Mutating a nanobody against UPF0102 protein SAMEA3545267_01512

The target is UPF0102 protein SAMEA3545267_01512, from Clostridia.

Target sequence: MSDRLSRGKLGEDITADYLCKNDFEVVARNYHSRYGEIDIIAKNSEFIAFVEVKARNEKALERPAAAVTSAKRRKIIQTALIFLSEFEYDLQPRFDVCEITIDNRTNMLIELNYIENAFDTEGFL

Starting nanobody, numbered sequentially rather than by an antibody scheme: QLQLVESGGGLVQAGGSMRLSCAASRNVRNMLMGWHRQAPGKQRELVAKILLGETKYADSVKGRFTISRDNTKNTVYLQMNSLKVEDTAVYYCAAELIIGGPYYWGQGTQVTVSS

A model of the two together, with the target as the first chain:
């Protein structure tokens, strides 16, 4: 079973493990608002990171992952603002992307590329 | 309810500097915070705004003014350098929920730049 749902969940699990090993605590997964969804929310002593997970197969290794579209960035930012209104953290918000490349046949991790500060709130200004 | 209180205005010579403060009555980390100004006989105009660390400035103040925030004090600042007579205005702090919420305004603080 190597459908997109299975690959997406595996990518999120791998990303959550990566974050924990890098001194982040995962505080939410699949956080929904009326505007959209955030795959992973994690914090450490300085940052609260809103993480988009992009899981792809091995064919995608020939090109960099496409940037998160402006429409998707707006949805993620709006959802993050709702989260921040519900939970008080004295941490610097950050919007990250984790690119996960998985072998379609074996479900083995080929590559993890974690991109800190992948986008910001400039589009709302 | 959110209350915004500006301070730090006054009289300053052209070429001088001044820092305005906006104290919020609660945490405003998730809000678009800004400074606006209104000169006599003119419409209120945007000066600067900040959301989650990203900033934008009116062209007339770019390079001279800096907006910043201290979330531990629920305070937003406007550092104004190289002041000009044209910067004379009442300066207002503003806060907005960008998801269609209300605007909140302070009462304003007068800045007067003398030649």
């Amino acid at each position: 079973m190597s459908d997109r749902l299975s690959r997406g969940k595996l990518g999120e699990d791998i990303t959550a493990d990566y974050l924990c090993k890098n001194d982040f605590e995962v505080v939410a997964r699949n956080y929904h608002s009326r505007y959209g969804e955030i795959d992973i929310i994690a914090k450490n002593s300085e940052f609260i990171a809103f993480v988009e997970v992009k899981a792809r197969n091995e064919k995608a290794l020939e090109r960099p992952a496409a940037a998160v579209t402006s429409a998707k960035r707006r949805k993620i930012i709006q959802t993050a603002l709702i989260f921040l209104s519900e939970f008080e953290y004295d941490l610097q918000p950050r919007f990250d992307v984790c690119e996960i490349t998985i072998d379609n046949r074996t479900n083995m991790l080929i590559e993890l590329n974690y991109i800190e500060n992948a986008f910001d709130t400039e589009g709302f200004l | 309810q959110l209350q915004l209180v500006e301070s730090g205005g006054g009289l300053v010579q052209a070429g001088g500097s001044m820092r305005l403060s906006c104290a919020a009555s609660r945490n405003v980390r998730n809000m678009l915070m800004g400074w606006h100004r209104q000169a006599p006989g003119k419409q209120r105009e945007l000066v600067a705004k900040i959301l989650l660390g990203e900033t934008k400035y009116a062209d007339s103040v770019k390079g001279r003014f800096t907006i910043s925030r201290d979330n531990t004090k629920n305070t937003v600042y406007l550092q104004m350098n190289s002041l000009k007579v044209e910067d004379t205005a009442v300066y207002y702090c503003a806060a907005e929920l960008i998801i269609g919420g209300p605007y909140y305004w302070g009462q304003g603080t007068q800045v007067t730049v003398s030649s």

Every structure and binding outcome described here is a computed prediction, not a measurement.

Mutant 1. Thr55Lys, in the nanobody's CDR2, leaves predicted binding essentially unchanged. Threonine only grazes the target's last residue, Leu125, and the longer, positively charged lysine does the same. The position seems too peripheral for this exchange to matter, and the starting sequence remains the working design.

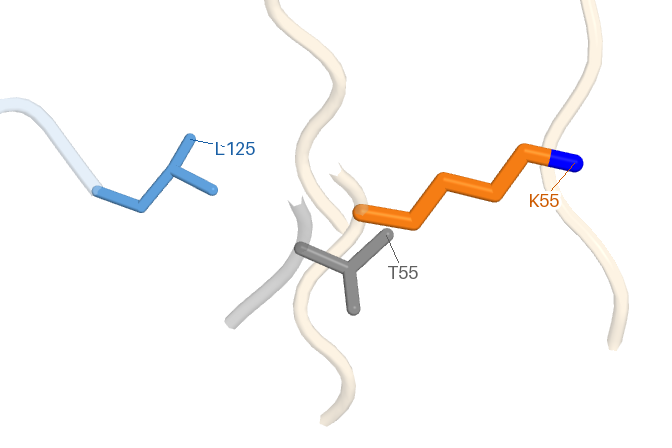
Thr55Lys beside target Leu125, with the old side chain in gray, the new one in orange and the target in blue. In every panel, a dashed line is a polar contact in that particular model; only those that persist from model to model count as bonds in the text.

Mutant 2. With Glu54Thr + Lys56Val, both in CDR2, predicted binding is about the same. Thr54 removes a negative charge from beside target Asp120, hydrogen-bonds to target Thr121 and reaches target Glu122 and Leu125. Val56 still touches Leu125 but cannot make lysine's hydrogen bond to its backbone. The gains and losses may cancel, or each may be small. Neither mutation is kept.

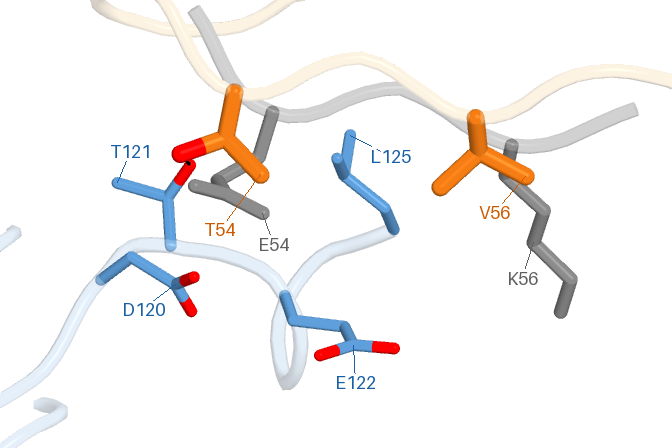
Glu54Thr + Lys56Val with target Asp120, Thr121, Glu122 and Leu125.

Mutant 3. Lys49Tyr, in CDR2, reduces predicted binding. Lys49 lies against target Leu125 and hydrogen-bonds to its backbone, a role that suits a flexible, positive side chain near the end of a chain. A rigid ring may fit poorly here, but the mutant cannot be placed reliably on the target, so its contacts are unknown. Lys49 stays.

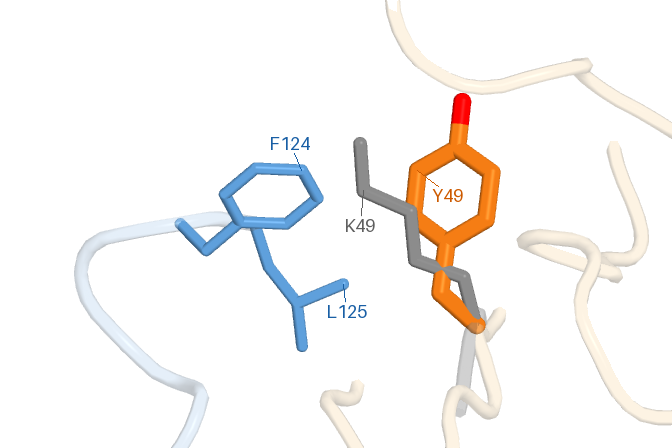
Lys49Tyr with target Phe124 and Leu125.

Mutant 4. Asn30Tyr + Lys49Tyr + Leu51Gln greatly reduces predicted binding. In the working design, Asn30 of CDR1 meets Leu81 and Ser85 on a target helix, while Leu51 of CDR2 rests against target Thr121 and Phe124. The mutant's placement is too uncertain to interpret. Lys49Tyr is already unfavorable alone, and a polar glutamine at 51 may add to the cost, but the three effects cannot be separated. The set is discarded.

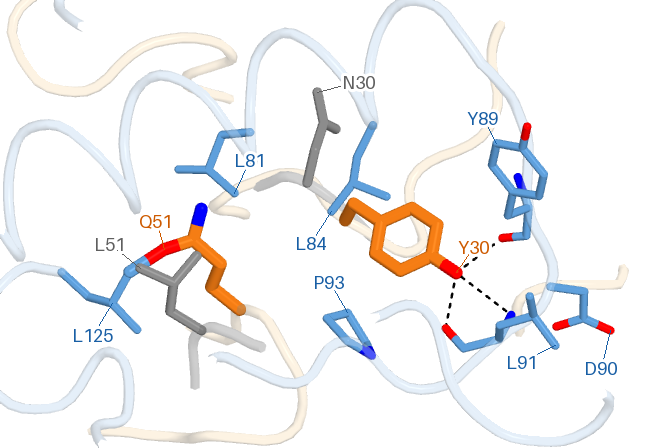
Asn30Tyr + Leu51Gln among target residues including Leu81, Leu84, Tyr89, Pro93 and Leu125.

Mutant 5. For Lys49Glu + Leu52Pro + Ile98Asp, predicted binding is sharply reduced. Leu52 of CDR2 normally occupies a largely hydrophobic patch formed by target Leu81, Leu84, Pro93, Phe95 and Thr121, and Ile98 of CDR3 touches target Leu81 and Phe124. No dependable arrangement emerges for the mutant. Reversing the charge at 49, constraining the backbone at 52 and bringing an acid to a nonpolar surface could each contribute. None is carried forward.

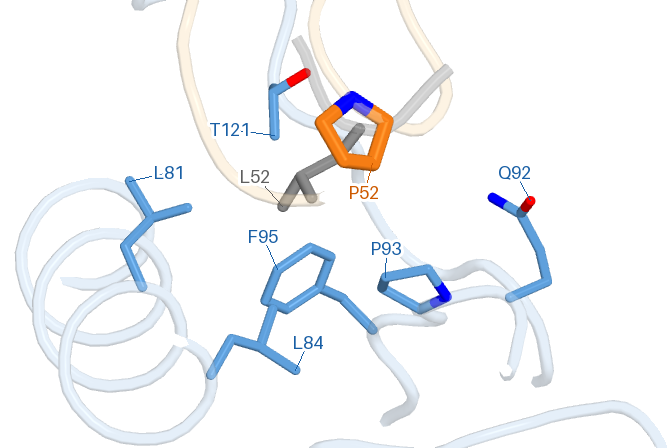
Leu52Pro, laid onto the earlier design's pose, with target Leu81, Leu84, Gln92, Pro93, Phe95 and Thr121.

Mutant 6. Arg29Ile + Asn30Gln + Glu54His makes little difference to predicted binding. In CDR1, Ile29 trades arginine's hydrogen bond to the backbone of target Tyr89 for contact with target Leu84 and Ser85, while Gln30 keeps asparagine's neighbors. His54 relieves the charge repulsion with target Asp120 but no longer touches target Thr121, and binder Ile99 loses its backbone hydrogen bond to target Tyr35. These exchanges appear to balance, and the working design stands.

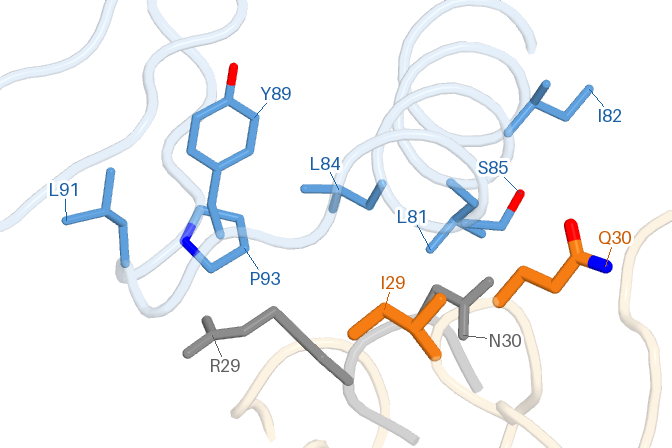
Arg29Ile + Asn30Gln near target residues including Leu81, Leu84, Ser85 and Tyr89.

Mutant 7. Leu52Phe improves predicted binding. Phenylalanine meets the same target residues as leucine: Leu81, Leu84, Pro93, Phe95 and Thr121. The likely gain is in fit, since a broad aromatic ring can cover more of this hydrophobic patch. Nearby contacts also shift, with binder Asn30 moving from target Ser85 to Leu84 and binder Leu51 from target Phe124 to Leu125. Phe52 joins the working design.

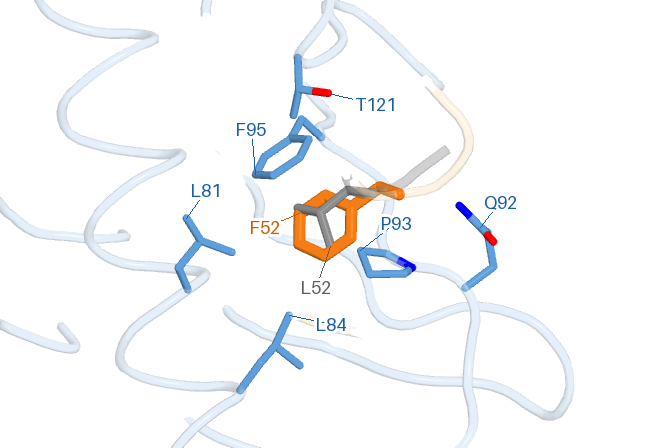
Leu52Phe with target Leu81, Leu84, Gln92, Pro93, Phe95 and Thr121.

Mutant 8. Under Asn30His + Leu51Val + Lys56Gly, predicted binding is reduced. His30 adds contact with target Pro93 and a hydrogen bond to the backbone of target Tyr89. However, the shorter Val51 loses target Leu81 and the backbone hydrogen bond to target Thr121, and Gly56 gives up nearly all interaction with target Leu125. The CDR2 losses plausibly outweigh the CDR1 gain, and the mutant is set aside.

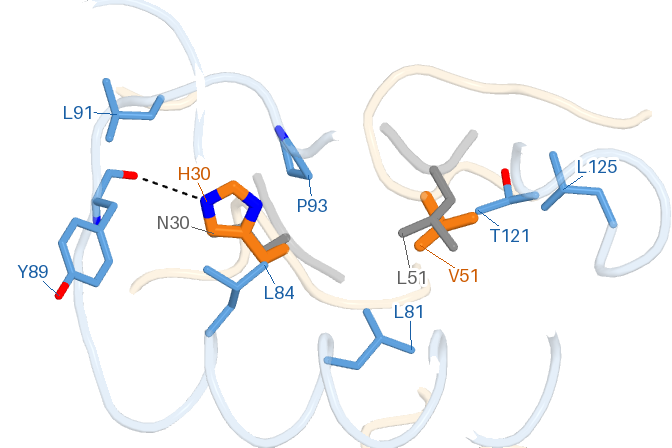
Asn30His + Leu51Val among target residues including Leu81, Tyr89, Pro93, Thr121 and Leu125.

Mutant 9. Asn30Tyr + Leu32Pro + Glu54Thr greatly improves predicted binding. Where Asn30 touches only target Leu84, Tyr30 also lies against target Tyr89 and Pro93 and hydrogen-bonds to the target backbone at Tyr89 and Leu91. A ring tipped with a hydroxyl suits this mixture of nonpolar side chains and exposed loop backbone. In CDR1, Pro32 contacts target Leu81 in place of Leu125. Thr54 removes the repulsion with target Asp120 and Glu122 and hydrogen-bonds to target Thr121.

All three mutations enter the working design, though this mutant cannot apportion the credit. Asn30Tyr also appears in mutant 4, which shows why a mutation should not be judged solely by the combination it comes in.

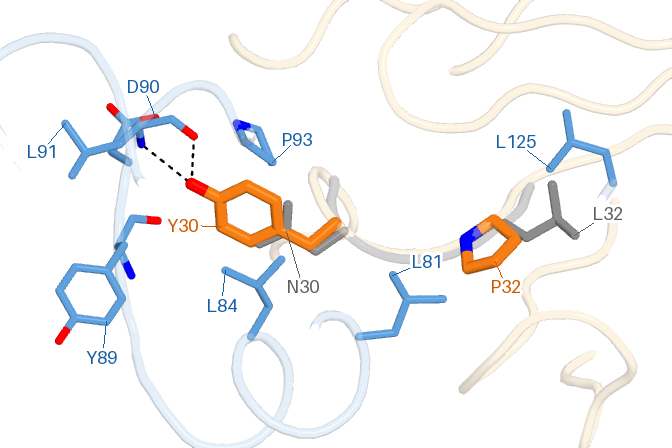
Asn30Tyr + Leu32Pro among target residues including Leu81, Leu84, Tyr89, Leu91, Pro93 and Leu125.

Mutant 10. Thr54Lys + Leu97Asp reduces predicted binding. Lys54 forms a salt bridge with target Asp120 but gives up threonine's hydrogen bond and its contacts with target Thr121, Glu122 and Leu125. In CDR3, Leu97 only brushes the target helix, and Asp97 makes no lasting contact. Its binder neighbors Ile98 and Ile99 lose touch with target Ile82 and Leu125, respectively. Either mutation could be responsible, and the salt bridge does not make up the difference. Both are dropped.

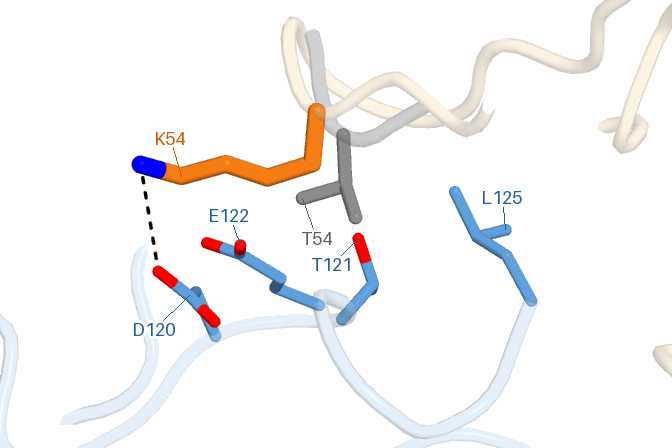
Thr54Lys with target Asp120, Thr121, Glu122 and Leu125.

Mutant 11. Phe52Leu restores the starting residue, and predicted binding is reduced. Leucine keeps target Leu81, Pro93 and Phe95 but no longer reaches Leu84 or Thr121. Binder Tyr30 also loses its contact with target Tyr89, and both it and binder Arg29 lose hydrogen bonds to the backbone of target Leu91. This suggests that the ring at 52 helps seat CDR1 as well as filling its own site. Phe52 is retained.

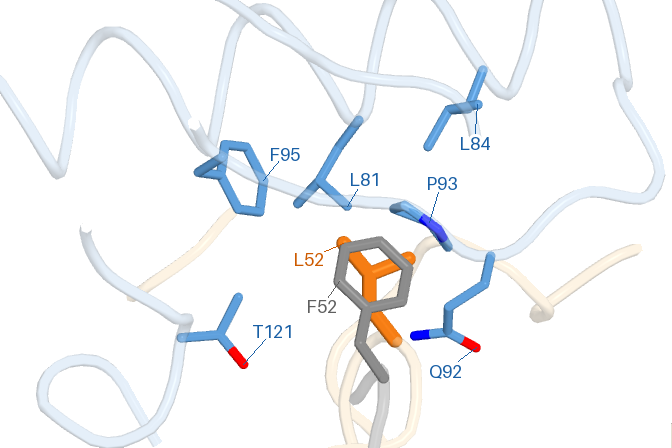
Phe52Leu with target Leu81, Leu84, Gln92, Pro93, Phe95 and Thr121.

Mutant 12. With Gly53Asp + Ile98Val, predicted binding is improved. In CDR2, Gly53 has no steady partner and Asp53 only skims target Gln92. Val98 keeps isoleucine's contacts with target Tyr35, Gln78, Leu81 and Ile82. Elsewhere, binder Leu97 gains contact with target Ile82, while binder Leu51 loses its backbone hydrogen bond to target Thr121. These small shifts do not clearly explain the gain or assign it to either mutation. Both are carried forward.

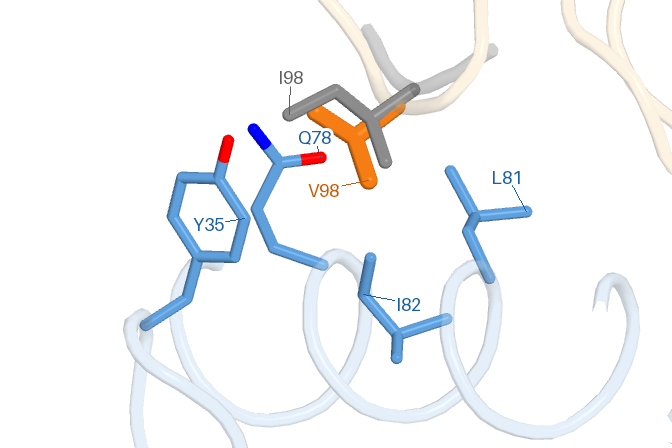
Ile98Val with target Tyr35, Gln78, Leu81 and Ile82.

Mutant 13. Leu51Ile sharply reduces predicted binding. Both isomers touch target Leu81, Thr121 and Leu125, so the local contacts do not account for the drop. The losses appear in CDR3, where Leu97, Val98 and Ile99 part from target Ile82, Leu81 and Leu125, respectively. Isoleucine branches closer to the backbone, and that shape may disturb how CDR2 and CDR3 settle together on the target. Leu51 stays.

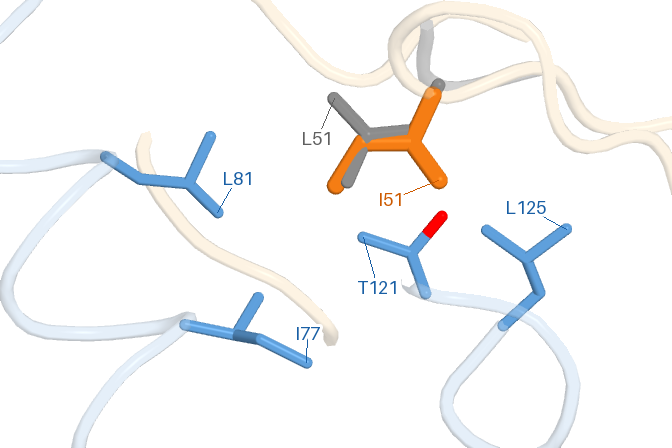
Leu51Ile with target Ile77, Leu81, Thr121 and Leu125.

Mutant 14. After Lys56Val alone, predicted binding is effectively unchanged. Valine stays against target Leu125 without the hydrogen bond to its backbone, and binder Leu97 slips away from target Ile82. In agreement with mutant 2, lysine's hydrogen bond seems dispensable, perhaps because water can satisfy the same groups. The working design keeps Lys56.

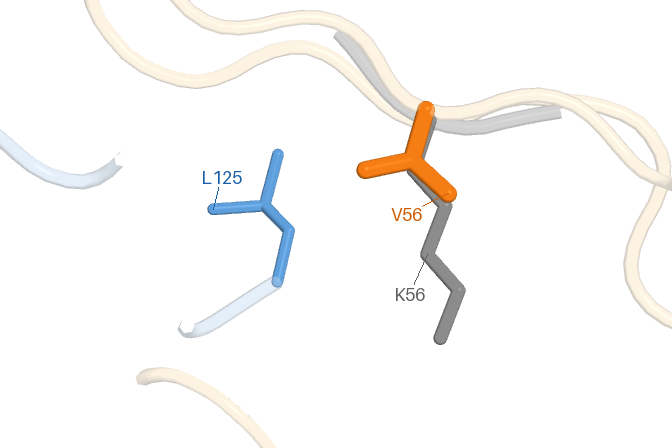
Lys56Val beside target Leu125.

Mutant 15. Tyr30Val brings a large reduction in predicted binding. Valine touches Leu84 and Ser85 on the target helix but falls short of target Tyr89 and Pro93, and tyrosine's hydrogen bonds to the loop backbone disappear. Binder Arg29 loses its salt bridge with target Asp90, although it gains a hydrogen bond to the Tyr89 backbone, and binder Pro32 leaves target Leu81. This single mutation shows that Tyr30 matters in its own right, probably as an anchor for CDR1, and the tyrosine is kept.

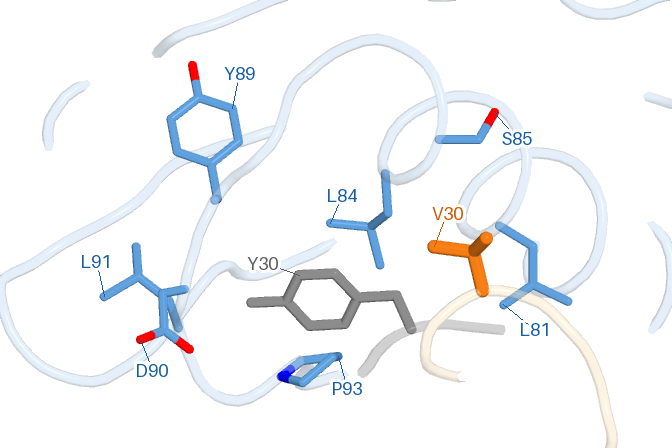
Tyr30Val among target residues including Leu84, Ser85, Tyr89, Asp90, Leu91 and Pro93.

Mutant 16. When Phe52Leu is made in the design that now carries Asp53 and Val98, predicted binding is greatly reduced. Leucine holds target Leu81 and Pro93 but loses Phe95 and Thr121. Binder Tyr30 shifts toward target Leu81 and Ser85, giving up target Tyr89, Pro93 and the hydrogen bond to Leu91. The pattern echoes mutant 11 and supports the idea that the two aromatic residues work together. The working design stays as it is.

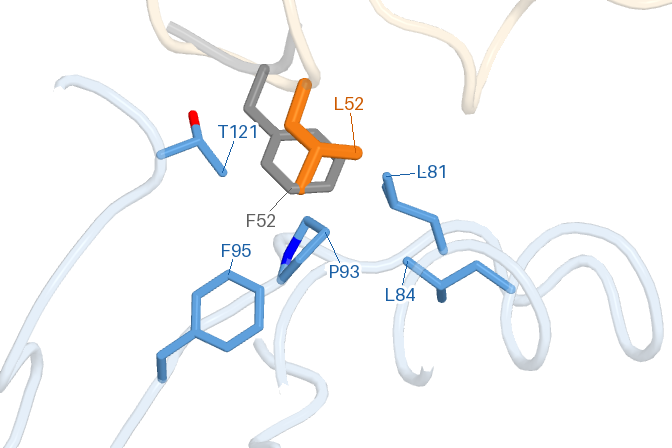
Phe52Leu with target Leu81, Leu84, Pro93, Phe95 and Thr121.

The best design overall is mutant 12, which differs from the start by Asn30Tyr + Leu32Pro + Leu52Phe + Gly53Asp + Glu54Thr + Ile98Val. Its predicted binding is greatly improved over the starting nanobody, and its interface is modelled with confidence.

Final sequence: QLQLVESGGGLVQAGGSMRLSCAASRNVRYMPMGWHRQAPGKQRELVAKILFDTTKYADSVKGRFTISRDNTKNTVYLQMNSLKVEDTAVYYCAAELVIGGPYYWGQGTQVTVSS

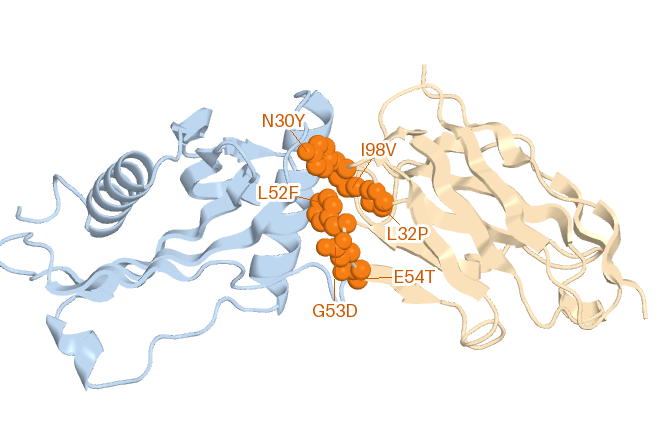
The whole final complex, with the target in pale blue, the binder in pale orange and the side chains that differ from the start as orange spheres.

Against this target, the predictions favor a binder that covers the hydrophobic surface around target Leu81, Leu84, Pro93 and Phe95 while hydrogen-bonding to the adjoining loop backbone. Three binder positions have the clearest support. Position 30 favors tyrosine, which combines ring contacts with hydrogen bonds to target Tyr89 and Leu91. Position 52 favors the aromatic bulk of phenylalanine. Position 51 favors the particular shape of leucine, between target Leu81, Thr121 and Leu125.

Around this core, the modelled interface uses the aliphatic CDR3 residues Leu97, Val98 and Ile99 against the target's helix and C-terminal end, and binder Arg29 against target Asp90. The small, neutral Thr54 suits its place beside the target's acidic Glu122, although it, Pro32, Asp53 and Val98 are favored only as parts of combinations. Binder position 55 tolerates lysine, and 56 tolerates valine.

The predictions argue against valine at 30, leucine at 52, tyrosine in place of Lys49, and even the conservative change to isoleucine at 51. Combinations that put aspartate at 97 or 98 also fare poorly, including one that gains a salt bridge at 54. On the whole, they favor close shape fit on the hydrophobic patch, supported by hydrogen bonds to the neighboring target backbone.